Designing a nanobody against a Uma2 family endonuclease

This site on a Uma2 family endonuclease from Acidobacteriota mixes polar side chains and exposed backbone with nonpolar prolines, valines and a methionine. A binder must cover the greasy patches while replacing the hydrogen bonds that the polar groups would otherwise make with water. All structures and binding outcomes here are computed, not measured.

The target: MATATPLPISVSEYLHTSYRPDCDYVDGIIEERNLGELDHAAMQGALMQWFSQHAREWGIHVYPEIRVQVSSTRFRIADICLVSRQAPREQIIQTPPVAVIEILSPEDRRPRYAQRLDDYRHMGVKHIWVIDPATRKGFDCSSRDWIETSHFVVSGSPVHLDLAALFAAIDEDHAR

The starting nanobody: EVQLVESGGGLVQAGGSLRLSCVASGIDISDDTMAWYRQPPGNERDWVATITTRSINYADSVKGRFTVSRDNAKNTLYLQMNSLEPEDTATYYCWDNDAQIWGQGTLVTVSS

This is the structural model for those sequences.
């Protein structure tokens, strides 16, 4: 009798298999991602534009949709990673990025999403930011609490993000 | 001056062991996320292991053979490498993720 539980997939098999769209991997289980919608895509584009124009000055690279190995047996596809220019160049991010930015979709479920954020914390990511395009709210999730904020900073660094300015840019772009 | 200095590399026969040290000066590494990387000859720098305050994670190729530890009193990160294989031949680098600095590397050569 087949069960609802899928058979485990090895790390090696996961890394050598193409998934469309890219998938998370959690202890032998492939976790599919929801299809992107306009609000998610617009936010991701705006974040890329904002950070890219400052990236050299701020000493970072900004990467969208990048695979992060959060533990020996867990991989997450981050919406945006900010990576120091001093850090190793890696095809899969294996040492904590400066910041991870996640953009909520309508179908994200809090318990499973909490584990995703906890994986980044356990990996050692110091700045974990979550943006909800539907409510236009932002949250600093670097601790286990979701601390609502409209201003994100990387401590000891010029890297920052003003959420109101970000949404204003999106609105301006969409108005014409 | 903030520095990481690796040592302990050398020539070893396959199946042998080595212990690498990474001594930090100018910073306290006790609570830092630290990592080991290696660069095989003619290849890109590969991740080996990461240690945080909460966890230690290893590349699949070294899991079970390599162990990361730190000695806070000596401000030193260690990599214990057992059951060495010729494929482990590389220059090994220490990385402090919090300070965003590299060590200068120590060469490990594993002969068959």
């Amino acid at each position: 009798m087949a069960t609802a539980t899928p058979l485990p997939i090895s790390v090696s098999e996961y890394l050598h298999t193409s998934y469309r769209p890219d998938c998370d991997y959690v202890d032998g289980i492939i976790e599919e991602r929801n299809l992107g919608e306009l609000d998610h895509a617009a936010m991701q584009g705006a974040l890329m534009q904002w950070f890219s124009q400052h990236a050299r000055e701020w000493g970072i690279h900004v990467y969208p949709e990048i695979r992060v190995q959060v533990s020996s047996t867990r991989f997450r596809i981050a919406d945006i990673c900010l990576v120091s220019r001093q850090a190793p160049r890696e095809q899969i991010i294996q040492t904590p990025p400066v910041a991870v930015i996640e953009i909520l979709s309508p179908e994200d479920r809090r318990p499973r999403y909490a584990q995703r954020l906890d994986d980044y914390r356990h990996m050692g990511v110091k700045h974990i930011w979550v943006i909800d395009p539907a409510t236009r709210k932002g949250f600093d999730c670097s601790s286990r609490d979701w601390i609502e904020t409209s201003h994100f900073v990387v401590s000891g660094s010029p890297v920052h993000l003003d959420l109101a300015a970000l949404f204003a840019a999106i609105d301006e772009d969409h108005a014409r | 001056e903030v520095q990481l200095v690796e040592s302990g590399g050398g020539l070893v026969q396959a199946g042998g062991s080595l212990r690498l040290s990474c001594v930090a000066s100018g910073i306290d590494i006790s609570d830092d996320t630290m990592a080991w990387y290696r660069q095989p000859p003619g290849n890109e720098r590969d991740w080996v292991a990461t240690i945080t305050t909460r966890s230690i994670n290893y590349a699949d190729s070294v899991k079970g053979r390599f162990t990361v530890s730190r000695d806070n009193a000596k401000n030193t990160l260690y990599l214990q490498m057992n059951s060495l294989e010729p494929e482990d031949t590389a220059t090994y680098y220490c990385w402090d993720n919090d300070a965003q600095i590299w060590g200068q590397g120590t060469l490990v050569t594993v002969s068959s």

Numbering runs sequentially along each chain, without an antibody scheme. Every replacement is in the binder, and each variant is compared with the parent sequence, the best design so far.

Binder Gln100, in CDR3, packs against and hydrogen-bonds to target Ser84. Does Gln100Glu hurt predicted binding? No, it helps, and the replacement is carried forward. Glutamate keeps both contacts, and its carboxylate may accept the serine's hydrogen bond more strongly. Elsewhere, binder Trp47 gains contact with target Gln69, and binder Asn57 adds a hydrogen bond to target Ser72.

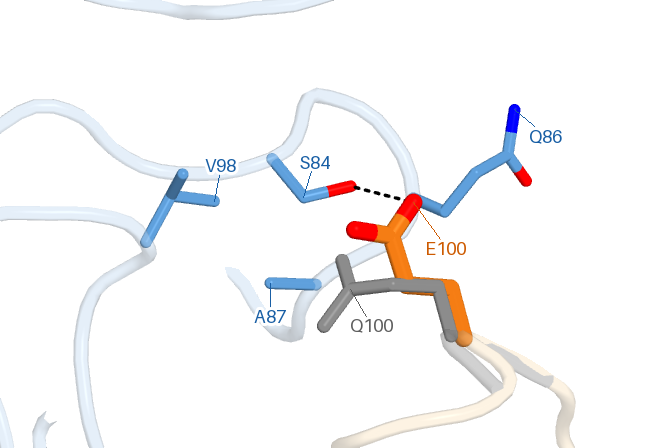
Gln100Glu near target Ser84 and Gln86, with the old side chain gray, the new one orange and target residues blue. The close-ups each come from a single predicted structure, whose polar contacts are dashed; the text counts only contacts that most of the models share.

Binder Arg54 rests on target His122, Asn97 packs on target Pro96 and hydrogen-bonds to its backbone, and Glu100 holds target Ser84. How should Arg54Leu, Asn97Glu and Glu100Asp together rank in predicted binding? Far below the parent sequence, with no reliable bound arrangement. Altered reach at 97 and 100 could break both hydrogen bonds, but the effects cannot be separated.

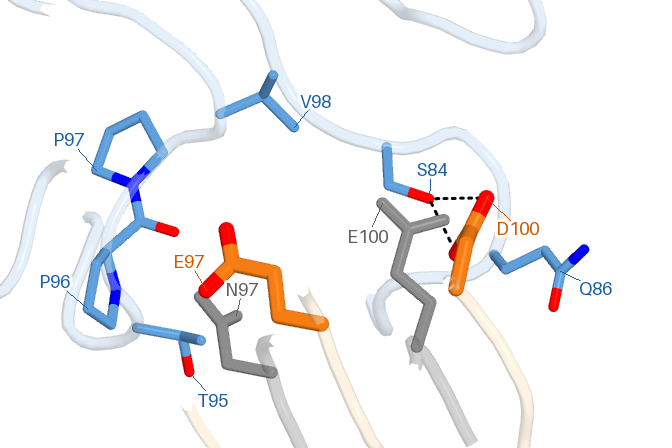
Asn97Glu and Glu100Asp near target Ser84, Thr95 and Pro96.

Binder Thr33, in CDR1, shares target Pro96 with Asn97, while Thr52, in CDR2, grazes target His122, Met123 and Gly124. How is a variant with Thr33Ile, Thr52Ser and Asn97Leu expected to bind? Much more weakly than the parent sequence, and its position is uncertain. Leucine is close to asparagine in size but has no hydrogen-bonding side chain, one possible cause.

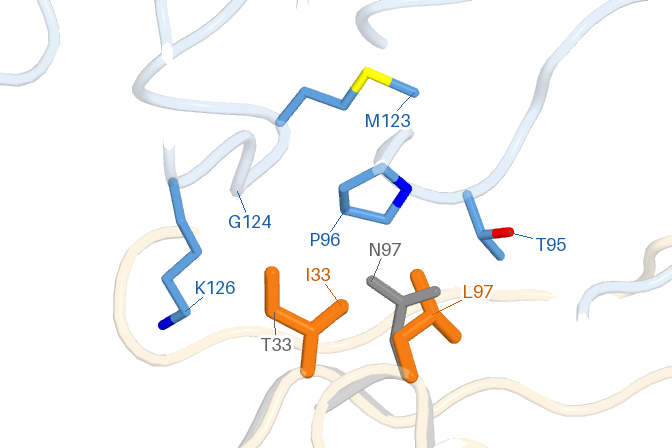
Thr33Ile and Asn97Leu, overlaid on the parent's pose, near target Thr95, Pro96 and Gly124.

Thr52Ser trims that grazing side chain, and Asn97Asp puts a charge against target Pro96. Is predicted binding tighter or looser with both? Far looser, without a convincing complex. Aspartate keeps asparagine's shape but cannot donate a hydrogen bond to a backbone carbonyl, which may matter, although the serine could also contribute.

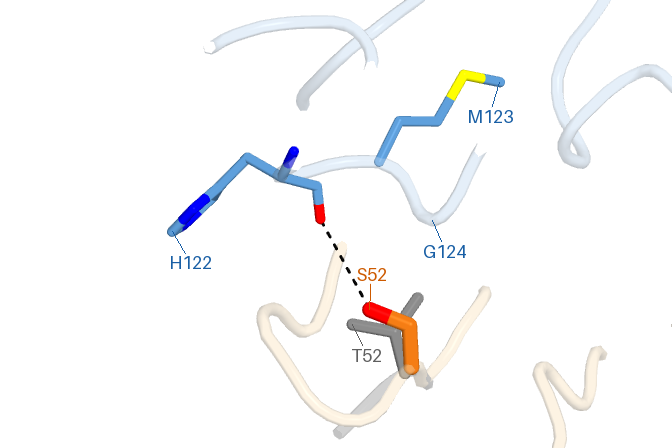
Thr52Ser near target His122, Met123 and Gly124.

Say we engineer only Asn97Ala, removing the amide that meets target Pro96. Gain, loss or no real change in predicted binding? A loss. Alanine makes no lasting target contact, suggesting that asparagine's hydrogen bond and packing help hold the interface.

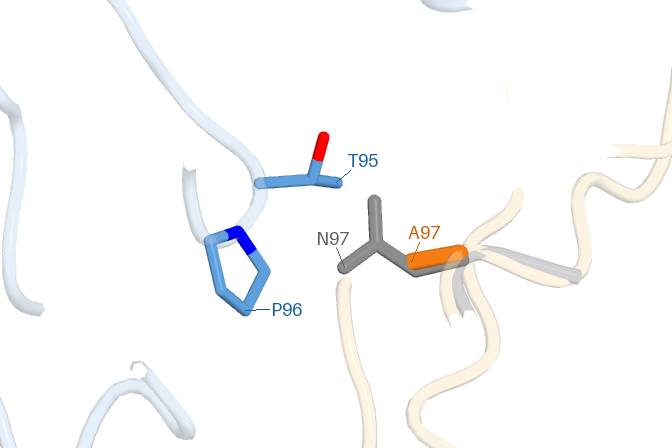
Asn97Ala beside target Thr95 and Pro96.

In CDR2, Thr50 brushes target Gln94 and Thr95, Arg54 lies on target His122, and Asn57 touches target Ser71 and hydrogen-bonds to Ser72. Is the target predicted to be bound less tightly after Thr50Ile, Arg54Lys and Asn57Arg? No, more tightly, and all three enter the parent sequence. Ile50 packs on target Thr95, and the long Arg57 trades its Ser72 bonds for bonds to the side chain and backbone of target Gln94. Together these gains apparently outweigh Lys54's fainter touch on His122 and the loss of other contacts, including binder Ser55's hydrogen bond to that histidine's backbone.

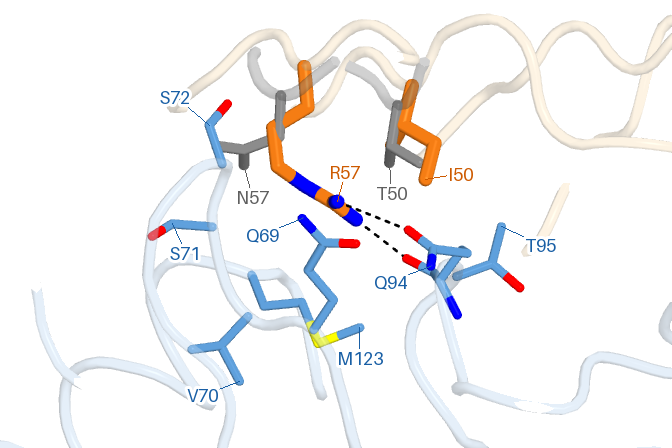
Thr50Ile and Asn57Arg near target Ser71, Ser72, Gln94 and Thr95.

Binder Ser55 now simply rests against target His122. Does Ser55Gly hurt predicted binding? No, it is essentially unchanged, and the parent sequence stays. Glycine loses the contact, so serine probably contributes little here.

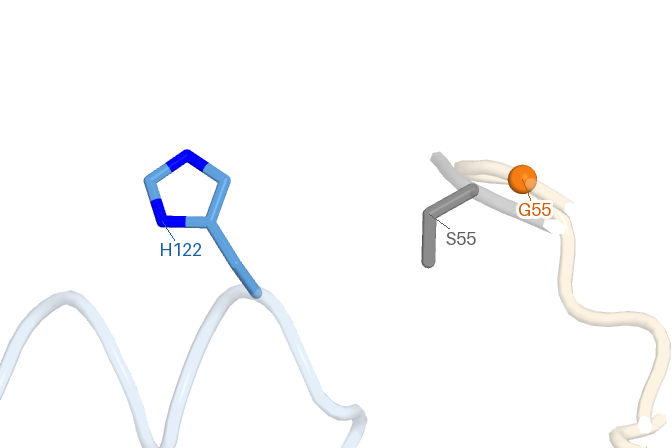
Ser55Gly beside target His122.

Binder Ser55, Arg57 and Glu100 contact target His122, Gln94 and Ser84, respectively. Where should Ser55Gly with Arg57Asn and Glu100Gln rank in predicted binding? Far below the parent sequence, with no dependable placement. Glycine alone is tolerated, so undoing two earlier replacements is the likelier cause, though the starting design forms a modelled complex with both Asn57 and Gln100.

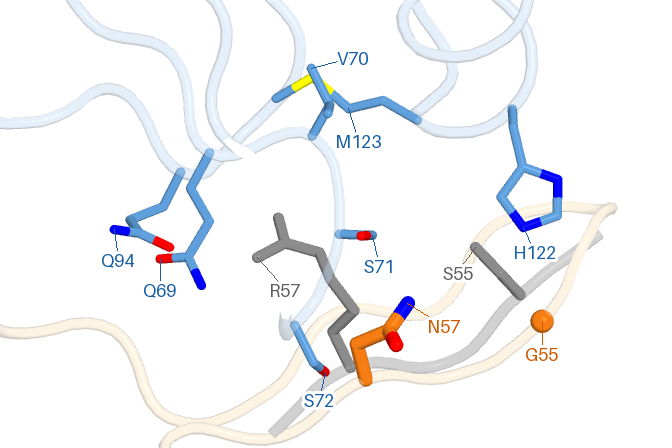
Ser55Gly and Arg57Asn, overlaid on the parent's pose, near target Ser71, Gln94 and His122.

Binder Asp31 has no persistent target contact, while Asn97 bonds to the backbone of target Pro96. How is the variant with Asp31Tyr and Asn97Val expected to bind? Much more weakly, and no clear complex emerges. Valine cannot supply the amide's hydrogen bond, though an effect of the tyrosine is not excluded.

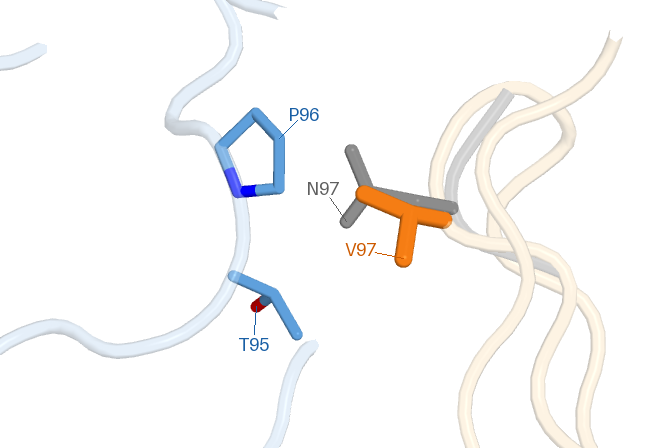
Asn97Val, overlaid on the parent's pose, beside target Thr95 and Pro96.

Binder Lys54 skims target His122, while Asn97 and Glu100 bond to target Pro96 and Ser84. Tighter or looser in the model after Lys54Tyr, Asn97Gly and Glu100Tyr? Much looser, with the binder's location unresolved. Losing the amide and swapping the carboxylate for a bulky ring may remove both of these CDR3 hydrogen bonds.

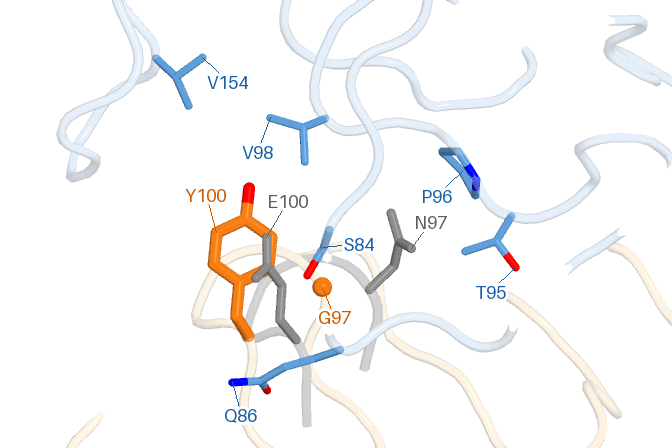
Asn97Gly and Glu100Tyr near target Ser84, Gln86 and Pro96.

Say we engineer Lys54Ser, Arg57Ser and Trp95Phe, shrinking residues that meet target His122, target Ser71 and Gln94, and target Gln86 and Ala87, respectively. Is a gain, a loss or no real change predicted? A large loss, with no trustworthy pose. Serine is probably too short to reach Gln94, and phenylalanine covers less surface than tryptophan.

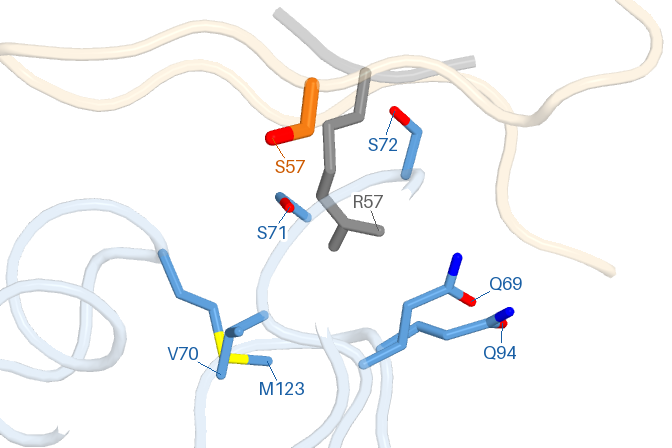
Arg57Ser near target Ser71, Ser72 and Gln94.

Binder Thr33 packs on target Pro96. Is the target expected to be bound less tightly after Thr33Tyr? Yes, far less tightly, and the model settles on no firm arrangement. Aromatic rings often stack well on proline, but this position seems to lack room for one.

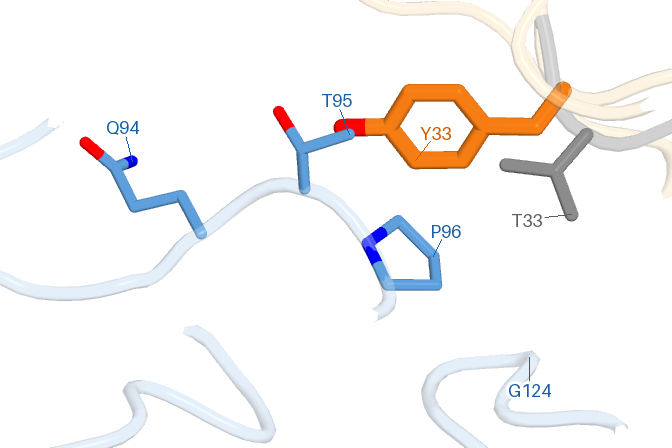
Thr33Tyr near target Gln94, Thr95 and Pro96.

Binder Ile50 packs on target Thr95, Thr52 grazes target His122 and Met123, and Asn97 bonds to target Pro96. Do Ile50Phe, Thr52Arg and Asn97Ile hurt predicted binding? Yes, badly, leaving no credible complex. Crowding in CDR2 and loss of the amide are both plausible causes.

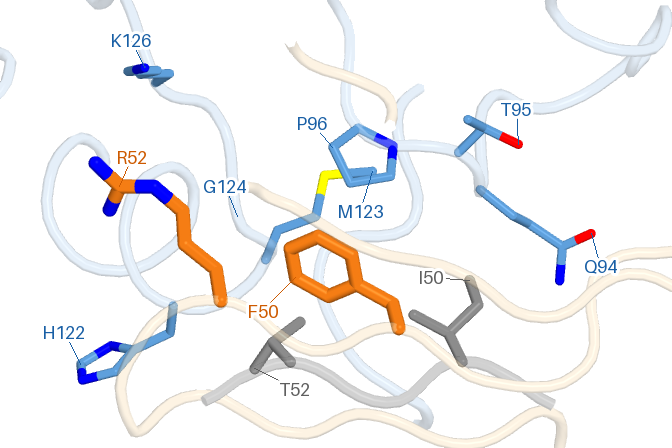
Ile50Phe and Thr52Arg near target Thr95, His122 and Met123.

Binder Thr52 only just reaches target His122 and Met123, and Ser55 leans on that histidine. How should Thr52Asn with Ser55Met rank in predicted binding? Far above the parent sequence, which takes on both. Asn52 hydrogen-bonds to the backbone of both target residues, while Met55 packs across them and target Ser71. The pair likely satisfies exposed backbone at a helix end while burying the neighboring surface, although their shares are unknown. Binder Arg57 and Asn97 also gain packing on target Ser72 and Pro96, respectively.

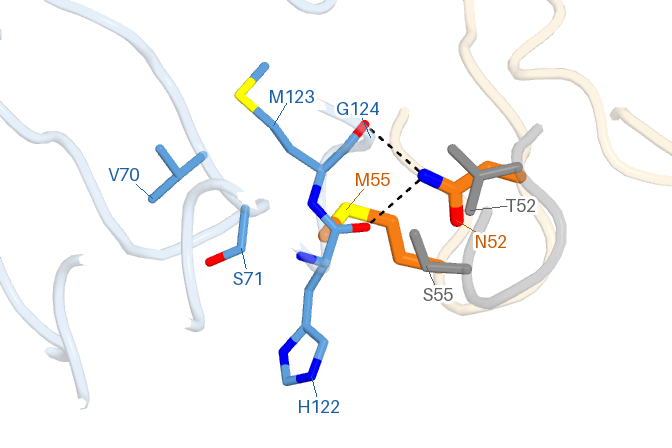
Thr52Asn and Ser55Met near target Ser71, His122 and Met123.

Binder Ala35 lightly touches target Thr95, while Arg57 bonds to target Gln69 and Gln94 and packs on Ser71 and Ser72. How is the variant with Ala35Pro and Arg57Asn expected to bind? More weakly than the parent sequence. Asn57 keeps only the Ser72 contact, and Pro35 still hardly meets the target. Contacts around target Thr95 rearrange, and binder Ile50 and Met55 lose packing. The missing arginine bonds offer one explanation, and proline may also distort the binder's backbone.

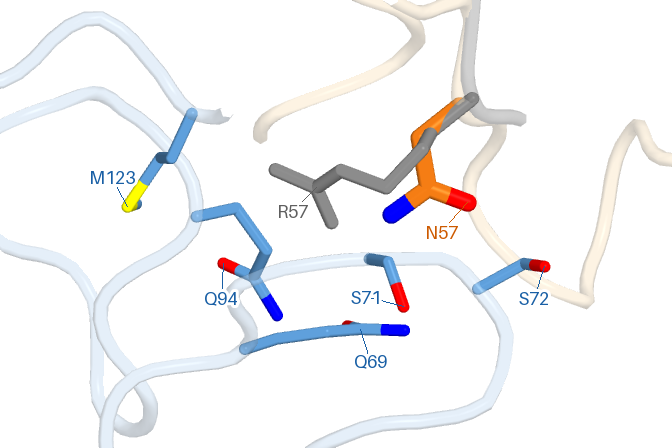
Arg57Asn near target Gln69, Ser71, Ser72 and Gln94.

Binder Thr33 touches target Pro96, Trp95 covers target Gln86 and Ala87, and Asp98 forms a salt bridge with target Lys126. Tighter or looser predicted binding after Thr33Ser, Trp95Leu and Asp98Tyr? Far looser, with no well-defined pose. Reduced packing and removal of the charge partner could each contribute.

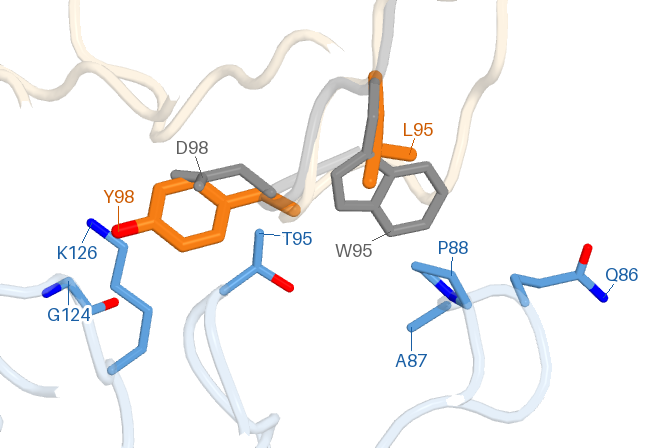
Trp95Leu and Asp98Tyr, overlaid on the parent's pose, near target Gln86, Ala87 and Lys126.

The best design overall carries Thr50Ile, Thr52Asn, Arg54Lys, Ser55Met, Asn57Arg and Gln100Glu. Its interface is modelled with confidence, and it is predicted to bind far better than the start.

Its sequence: EVQLVESGGGLVQAGGSLRLSCVASGIDISDDTMAWYRQPPGNERDWVAIINTKMIRYADSVKGRFTVSRDNAKNTLYLQMNSLEPEDTATYYCWDNDAEIWGQGTLVTVSS

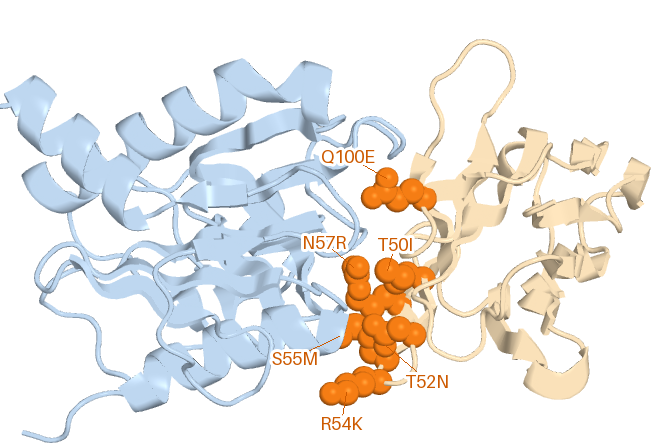
The final complex, with the target pale blue, the binder pale orange and side chains that differ from the start as orange spheres.

The predictions favor a binder that pairs backbone hydrogen bonds with fitted packing. In CDR2, that means an amide at 52 and a flexible hydrophobe at 55 against target His122 and Met123, isoleucine at 50 on target Thr95, and a long hydrogen-bond donor at 57 reaching target Gln69 and Gln94. Evidence for these comes from combined replacements. Single replacements support a compact residue at 33 and asparagine at 97 beside target Pro96, and glutamate at 100 facing target Ser84.

The favored design also retains Trp95 over target Gln86 and Ala87, Asp98 opposite target Lys126, and framework Tyr37, Trp47 and Trp102 along the target's loops, though none is tested alone. The predictions argue against a bulky ring at 33, shortening Arg57 and replacing Asn97, since every variant that does so ranks below its parent sequence.